# Recognition of HxsD by an antibody Fv

The surface that the Fv covers on HxsD, a His-Xaa-Ser system protein from Bradyrhizobium, consists of strands bearing acidic side chains, a largely hydrophobic helical face and the loops beside them. Every structure and binding outcome described here is predicted by computation, and none is measured.

Target sequence: MSIGVSGRPAPESDCANQLIEIDTTLHPVSAVQRTCYAVAGMAVFEISREADCLSLRVTPREGQRLDDVLDRLKTSLIDFTLREEIEARTQGLRELIWQTAFAEVRGRGL

Starting Fv: VH: EVQLVESGGGLVQPGGSLRLSCAASGFSFSRYSMSWVRQAPGKGPEWVANIYSDEGEKHYVDSVKGRFTISRDNAKNSLYLQMNSLRAEDTAVYYCARLTILFGLFNYWGQGTLVTVSS VL: DIQMTQSPSSLSASVGDRVTVTCRASEFKIYSLNWYQQKPGKAPKVLIYATLLLASGVPSRFSGSGSGTDFTLTISSLQPEDFATYYCQQGTSSPSTFGQGTKLEIK

Predicted starting complex, target first:
């Protein structure tokens, strides 16, 4: 089942792109950058930044569905946001303690 | 600092109309999607409408379709809700909210404006 | 539409208690859930988004978990300022829907 964002209907295949605004007080720029890198095989990302808003234009690569890209992006962003928050607080115990917890999160990939 | 300030609520008879306004400041208003969320007395919040940043696309909860219109004026940093054909069940505090669309999160809310629909 | 059912509807607890509030979705297709705190006369305030991420400035005694249809909000050591009503909300599927709330009262 296709799942859209925020009550917006999920894009059909052939949608050219979608603009996503990200609040960097919730998701650090570094977590967004890692996410874009992790899913770069599925989409091209155009990034612009203004104050605390990071605007991300997501364009699926040939053969990719926008809704699949968005699902992977959501999962990866959660993962990287959590990793960075924990790493800032725990100085490196993150890999040992959280690897088991992250086995439950779908789309975990680096 | 993000601020959202609603106005335009009041007492109105069934079948009447009201126009709610929300003045936004402290962020790039045109870059964010916006929402109206209402809360009837003693009840949980109910999403009413979204207006998206990139195309001005609009979505409404079924109970208000054809009666309510969400709009925005980015030059004035303002969000609006035109409410027509009001019914008693529309009685609620109406909140302007900034929508974080990736997770459907209402991250910032105004103080709310009360709409009472009563004979 | 996806209905969100919270339990309990109300809860009495003492300062220092561990409190758990649950939220269940009517359908198995929710990827993430948001939690809000609302005090009387105030707008809701986000606590947790995307099931487990703390919003800025939210104390670490708050945590979220869950997947599928079952989600929880936990307060590890209740403080006087935590006296409020808590709402869950899904923004995955249109229309976005909230639970009916859990009112947390001091015993």
């Amino acid at each position: 089942m296709s799942i859209g964002v925020s009550g917006r209907p999920a894009p059909e295949s052939d949608c050219a792109n979608q603009l996503i605004e990200i609040d960097t007080t919730l998701h650090p720029v570094s977590a967004v950058q890692r996410t874009c890198y992790a899913v770069a095989g599925m989409a091209v990302f155009e990034i612009s930044r203004e104050a605390d808003c990071l605007s991300l234009r997501v364009t699926p690569r040939e053969g990719q569905r926008l809704d699949d890209v968005l699902d992977r992006l959501k999962t990866s962003l959660i993962d990287f946001t959590l990793r960075e928050e924990i790493e800032a607080r725990t100085q490196g115990l993150r890999e040992l303690i959280w690897q088991t917890a992250f086995a439950e999160v779908r789309g975990r990939g680096l | 600092e993000v601020q959202l300030v609603e106005s335009g609520g009041g007492l109105v008879q069934p079948g009447g109309s009201l126009r709610l306004s929300c003045a936004a400041s402290g962020f790039s208003f045109s870059r964010y999607s916006m929402s109206w969320v209402r809360q009837a007395p003693g009840k949980g919040p109910e999403w009413v409408a979204n207006i998206y940043s990139d195309e001005g696309e609009k979505h409404y909860v079924d109970s208000v379709k054809g009666r309510f219109t969400i709009s925005r004026d980015n030059a004035k940093n303002s969000l609006y809700l035109q409410m027509n054909s009001l019914r008693a069940e529309d009685t609620a505090v109406y909140y302007c909210a900034r929508l974080t669309i990736l997770f459907g999160l209402f991250n910032y809310w105004g103080q709310g404006t009360l709409v009472t629909v009563s004979s | 539409d996806i209905q969100m059912t919270q339990s309990p509807s109300s809860l009495s607890a003492s300062v220092g208690d561990r409190v758990t509030v649950t939220c269940r979705a009517s359908e198995f297709k929710i990827y993430s859930l948001n939690w809000y705190q609302q005090k009387p006369g105030k707008a809701p305030k986000v606590l947790i988004y995307a099931t487990l991420l703390l919003a800025s400035g939210v104390p670490s005694r708050f945590s979220g978990s869950g997947s599928g249809t079952d989600f929880t909000l936990t307060i590890s050591s209740l403080q006087p300022e935590d006296f409020a009503t808590y709402y869950c909300q899904q923004g995955t599927s249109s229309p976005s829907t909230f639970g009916q709330g859990t009112k947390l009262e001091i015993k």

Numbering is sequential along each chain. Binder residues are marked VH or VL, and unmarked residues belong to the target. Each variant is made from, and compared with, the best design so far, called the reference.

## The rim of the interface

The first variant combines VH S33M, VH N50F and VL S94Q, and the predicted effect is strongly negative. In the reference, VH Ser33 hydrogen-bonds to Glu21 through both backbone and side chain, VH Asn50 grazes Ser6, and VL Ser94 rests against Gly7. Methionine lacks the hydroxyl that suits Glu21, a plausible cost, but the variant cannot be placed reliably on the target, so its contacts are unknown.

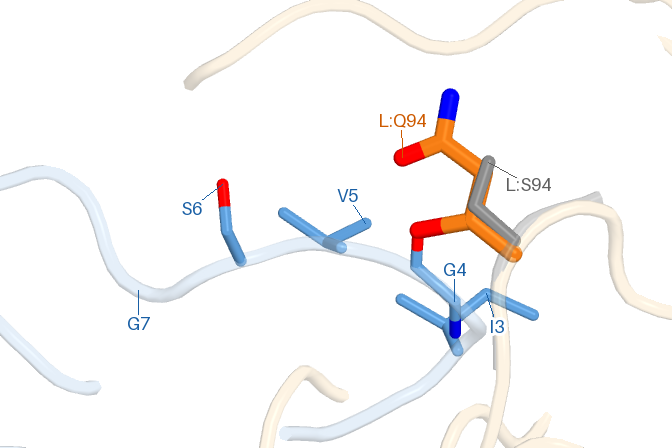
VL S94Q beside target Ile3 to Gly7, with the old side chain in gray, the new one in orange and target residues in blue. These views use one predicted model apiece and draw its polar contacts as dashes; a bond that most other predictions lack is treated as absent in the text.

With VH Y32L, N50D and L105V, predicted affinity is lower. VH Tyr32 of CDR-H1 lies against Glu21 and Cys53, whereas the other two original residues only brush Ser6 and Leu26. No dependable binding geometry emerges. Losing the ring may matter, as may adding an acid near an acidic surface.

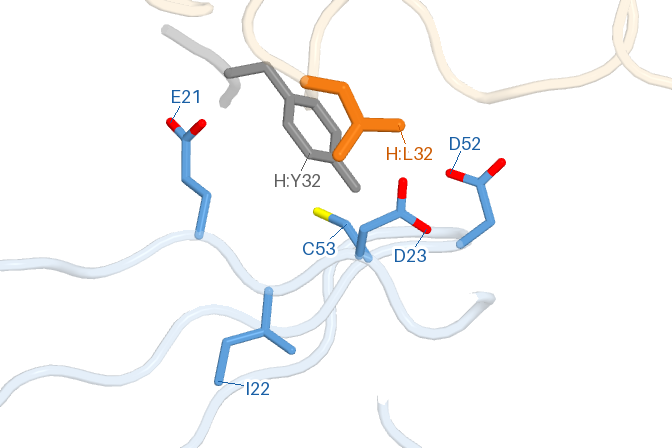
VH Y32L with target Glu21, Asp23 and Cys53.

The variant carrying VH E57S, VH L102Y and VL L53Y is a far poorer predicted binder. It gives up the salt bridge from VH Glu57 to Arg8 and replaces two leucines at the helix: VH Leu102 against Ile20, Leu73 and Lys74, and VL Leu53 against Ile78, Thr81 and Leu82. Tyrosine may be too large or polar for these sites, although the modelled complex is too uncertain to tell.

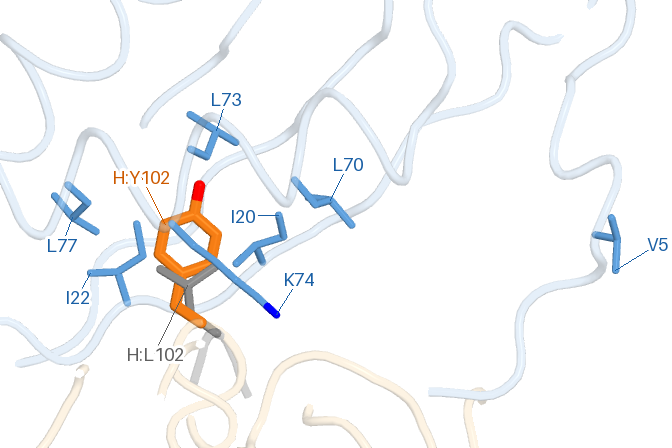
VH L102Y among target Ile20, Leu73, Lys74 and Leu77.

Pairing VH N50Y with D54R in CDR-H2 is computed to be unfavorable. VH Asp54 forms a salt bridge with Arg8 and leans on Leu19, so arginine could turn attraction into repulsion. The tyrosine adds bulk where asparagine scarcely reaches Ser6. Without a trustworthy placement of the variant, both explanations remain tentative.

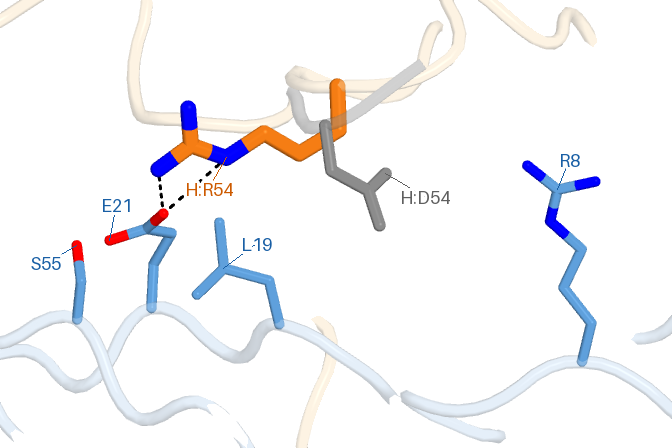
VH D54R near target Arg8, Leu19 and Glu21.

On introducing VH S28F and L99G, the modelled interface deteriorates sharply. Phenylalanine cannot reproduce the hydrogen bond from VH Ser28 to Glu50, and glycine removes the side chain that meets Ser6, perhaps loosening CDR-H3 as well. The new arrangement is not reliably defined.

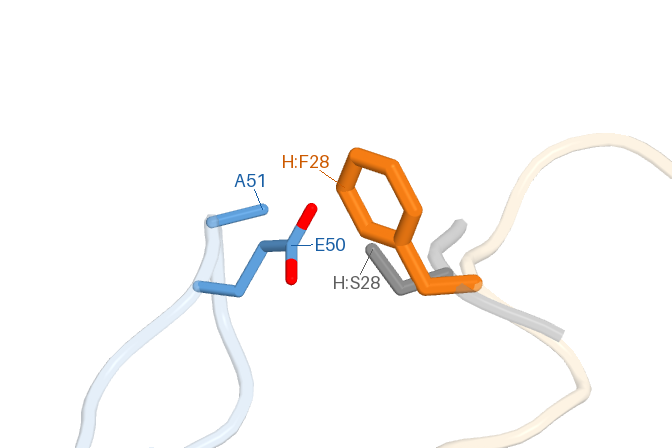
VH S28F beside target Glu50 and Ala51.

## The strand surface and its flanking loops

For VH Y32L together with D54F, predicted affinity is much lower. The edits remove both the ring over Glu21 and Cys53 and the carboxylate facing Arg8. Purely hydrophobic replacements plausibly suit these charged partners poorly, but the prediction settles on no clear complex.

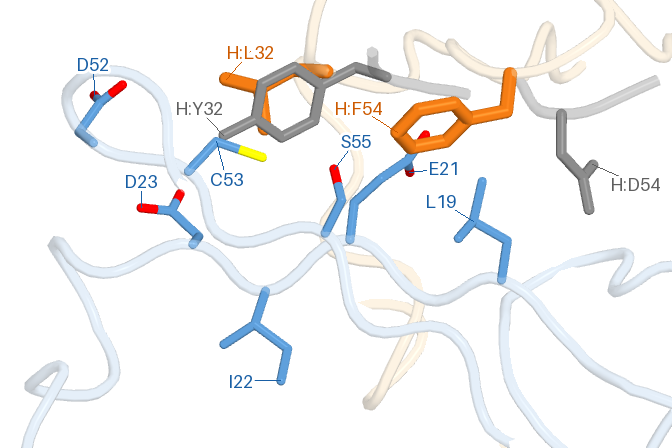
VH Y32L and D54F with target Leu19, Glu21 and Cys53.

For VH Y32W alone, predicted affinity is higher. Tryptophan keeps the contacts with Glu21 and Cys53 and extends them to Asp23, while VH Asp54 gains a salt bridge to Arg57. Because the edit stands alone, the gain belongs to it, probably because the broader indole covers more of the strand. This variant becomes the reference.

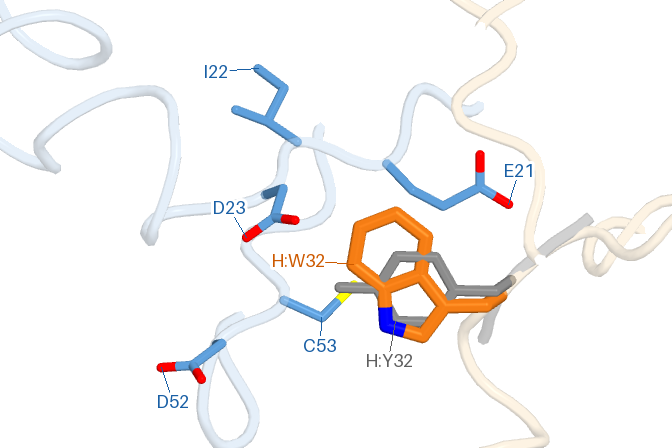
VH Y32W with target Glu21, Asp23 and Cys53.

In CDR-H3, VH L99G and L105Y have a negative predicted effect. Tyrosine makes fuller contact with Leu26 than leucine does, and VH Ile101 and VH Leu102 pick up Glu21 and Ile22, respectively. Glycine, however, loses the contact that VH Leu99 now makes with Ile3. That loss, or a more flexible loop, may outweigh the additions.

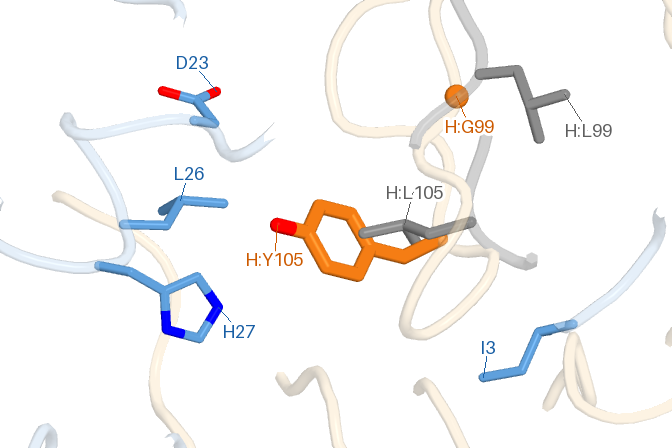
VH L105Y and L99G with target Ile3, Asp23, Leu26 and His27.

VL S96T leaves predicted affinity about the same. This CDR-L3 serine only skims Ser2 and Ile3, and threonine holds no lasting contact, so the extra methyl group seems to have little to act on. The edit is not kept.

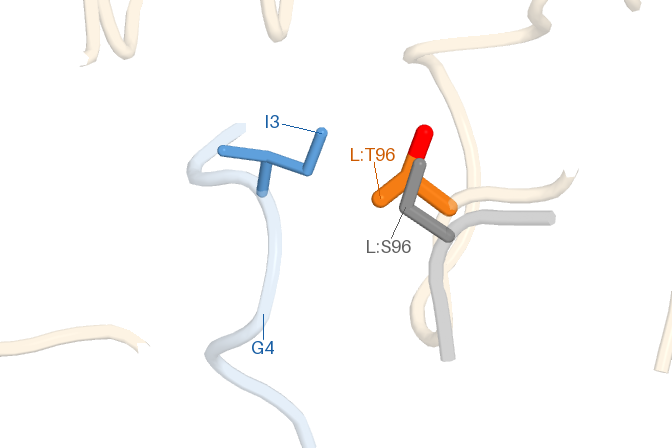
VL S96T near target Ile3 and Gly4.

The combination of VH S28R and VL S94Q is computed to be roughly neutral. Arginine exchanges a hydrogen bond to Glu50 for a salt bridge. Glutamine lies against Pro9, giving up serine's hydrogen bond to the Ser2 backbone. Elsewhere, VH Trp32 reaches Ile22 and VL Gly91 gains a backbone hydrogen bond with Ser6, but the bridge from VH Asp54 to Arg57 disappears. The exchanges appear to cancel, and the reference stands.

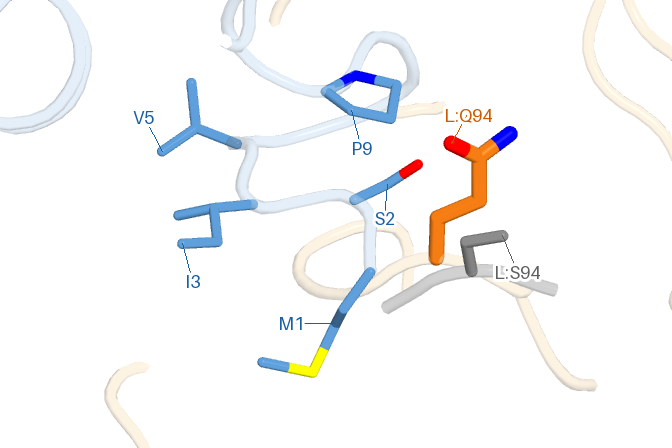
VL S94Q with target Ser2, Ile3 and Pro9.

## The helix and the acidic strand beneath CDR-H3

VH F103Y with VL T92F gives a poorer predicted binder. Tyrosine retains the phenylalanine's contacts with His27, Lys74 and Ile78 and adds a hydrogen bond to the Lys74 backbone, while VL position 92 remains marginal. VH Ile101 gains Glu21, and VH Asp54 loses Arg57. The contacts do not clearly explain the result, though burying a hydroxyl can cost more than its hydrogen bond returns.

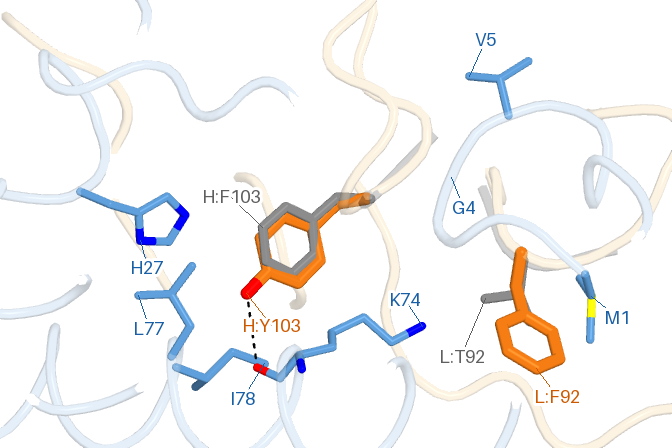
VH F103Y and VL T92F with target Gly4, His27, Lys74 and Ile78.

With VH S53D, L99H and N107I, the modelled interface deteriorates. VH Ser53 hydrogen-bonds to Glu21, and aspartate instead sets one negative charge beside another. VH Ile107 trades the asparagine's hydrogen bond to Asp23 for contact with Leu26, while VH His99 still meets Ile3. Farther away, VH Ser28 moves from Glu50 to Asp52, and VH Arg31 loses its bond to Ser48. Poorer pairing with Glu21 and Asp23 is a likely cause.

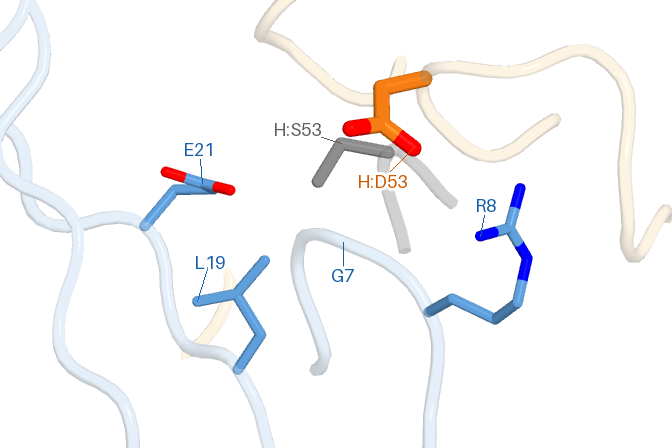
VH S53D near target Arg8, Leu19 and Glu21.

The set VH R98A, VH I101H and VL S93L is computed to be highly unfavorable. Alanine cannot form the salt bridge that VH Arg98 makes with Asp23. VH Ile101 sits loosely between the N-terminal loop and the strand, and VL Ser93 has no stable partner. The lost charge is the obvious suspect, but it is not isolated, and the variant has no credible docked structure.

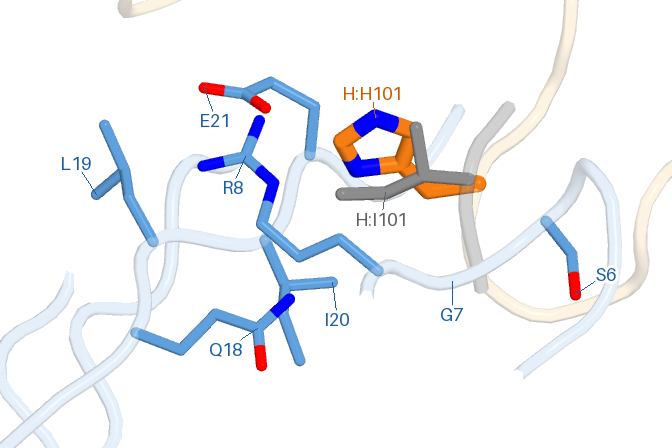
VH I101H with target Ser6 to Arg8 and Gln18 to Glu21.

VH T100L with VL Y31H gives a better predicted binder. VH Thr100 hardly reaches Glu21, whereas leucine settles against Asp23, and VH Trp32 gains Ile22. Neither residue at VL position 31 holds a steady contact. The gain comes despite losing the VH Glu57 bridge to Arg8, the VL Tyr49 bond to the Leu26 backbone and the VL Leu53 contact with Thr81. Closer packing over the strand may be responsible, though the edits are not separated. Both pass into the reference.

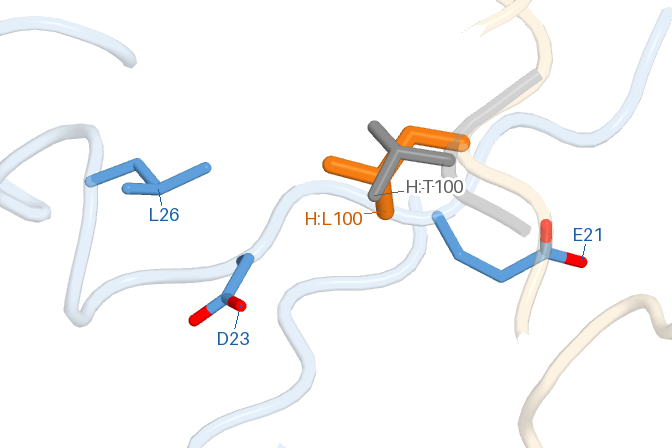
VH T100L with target Glu21, Asp23 and Leu26.

## The strands around Gln18, Glu50 and Cys53

The predicted effect of VH E57Q and VL I30K is positive. VH Glu57, no longer paired with Arg8, rests on Pro9, and glutamine instead lightly touches Gln18. VL position 30 has no persistent contact before or after. VH Ser33 recovers its backbone hydrogen bond to Glu21, and VH Tyr52 meets Gln18. Both edits make the Fv more positive, which may suit the acidic strands, but any such benefit is indirect. Both are carried forward.

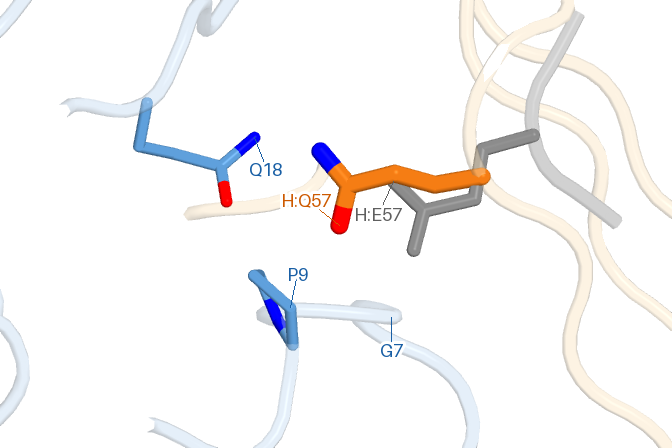
VH E57Q near target Gly7, Pro9 and Gln18.

Combining VH W32L, VH G104H and VL A55I makes predicted affinity far lower. Leucine keeps Glu21 and Cys53 but falls short of Asp23. Histidine loses the glycine's faint contact with Val5 and Ser6, while isoleucine engages Leu26 more fully than alanine. The Fv shifts on the target, and the backbone bond from VH Ser33 to Glu21 breaks. Every variant with VH Leu32 fares worse, suggesting a preference for a ring, although each carries other edits.

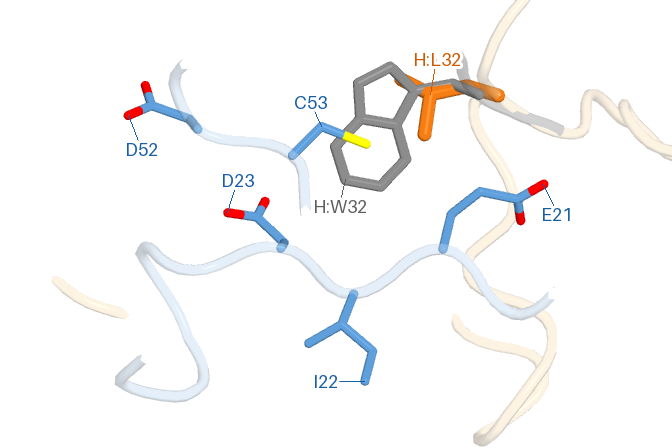
VH W32L with target Glu21, Asp23 and Cys53.

After VH R31S, predicted affinity is essentially unchanged. Serine replaces the salt bridge to Glu50 with a hydrogen bond and stays against Cys53. VH Trp32 gains Ile22 as VH Ser33 loses its backbone bond to Glu21. A positive charge therefore seems dispensable here. The reference keeps its arginine.

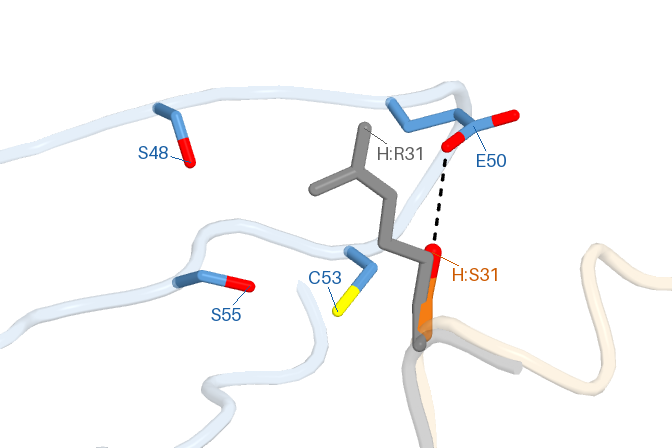
VH R31S with target Ser48, Glu50, Cys53 and Ser55.

With VH R31Y, VH N107H and VL T92H, the modelled interface improves. Tyrosine lies against Glu50 and Cys53 without the arginine's salt bridge. VH His107 preserves the hydrogen bond to Asp23 and adds packing against Asp23 and Leu26, whereas the earlier isoleucine reaches Leu26 at the expense of that bond. VL His92 stays peripheral, near Asp71 and Lys74. A ring that both bonds and packs is an attractive explanation, but no single edit can be credited. All three are kept.

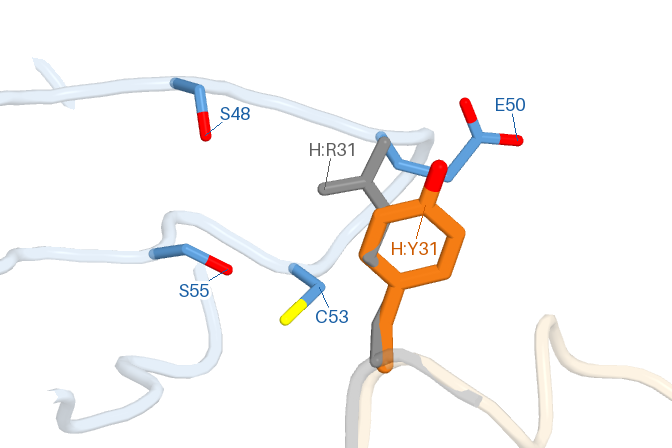
VH R31Y with target Ser48, Glu50, Cys53 and Ser55.

## The interface as a whole

This last variant is the best overall, a far better predicted binder than the starting Fv, with a confidently modelled interface. It carries VH R31Y, Y32W, E57Q, T100L and N107H, and VL I30K, Y31H and T92H.

Final Fv: VH: EVQLVESGGGLVQPGGSLRLSCAASGFSFSYWSMSWVRQAPGKGPEWVANIYSDEGQKHYVDSVKGRFTISRDNAKNSLYLQMNSLRAEDTAVYYCARLLILFGLFHYWGQGTLVTVSS VL: DIQMTQSPSSLSASVGDRVTVTCRASEFKKHSLNWYQQKPGKAPKVLIYATLLLASGVPSRFSGSGSGTDFTLTISSLQPEDFATYYCQQGHSSPSTFGQGTKLEIK

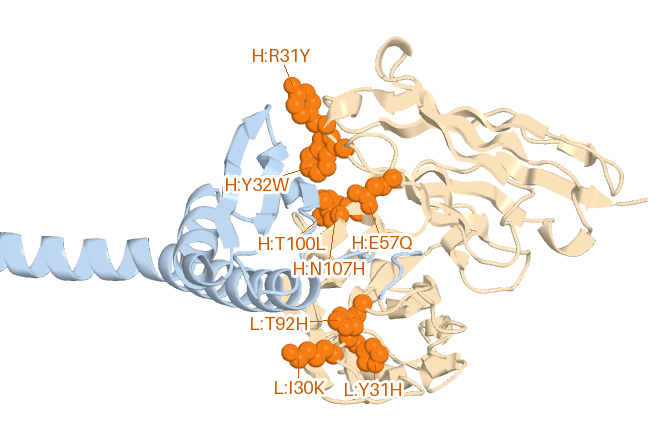
The final complex, with the target in pale blue, the binder in pale orange and side chains that differ from the start as orange spheres.

The predictions favor a binder that covers the acidic strand while giving its carboxylates polar partners. Glu21 takes small hydrogen-bond donors at VH 33 and 53. Asp23 takes arginine at VH 98 and a donor such as histidine at VH 107, with leucine alongside at VH 100. Tryptophan at VH 32 spans both acids and is the only gain shown in isolation. Near Glu50, VH 28 and 31 tolerate varied side chains capable of hydrogen bonding.

On the helical side, the models favor keeping the hydrophobic VH Leu102, VH Phe103, VL Ala50, VL Leu52 and VL Leu53, with VL Tyr49 against Leu26 and His27. Judging from combined edits, they disfavor an acid beside Glu21, removal of the polar partners of Glu21 or Asp23, leucine at VH 32, glycine at VH 99, arginine or phenylalanine at VH 54, the replacements tried for VH Asn50, and tyrosines in place of the nonpolar residues along the helix.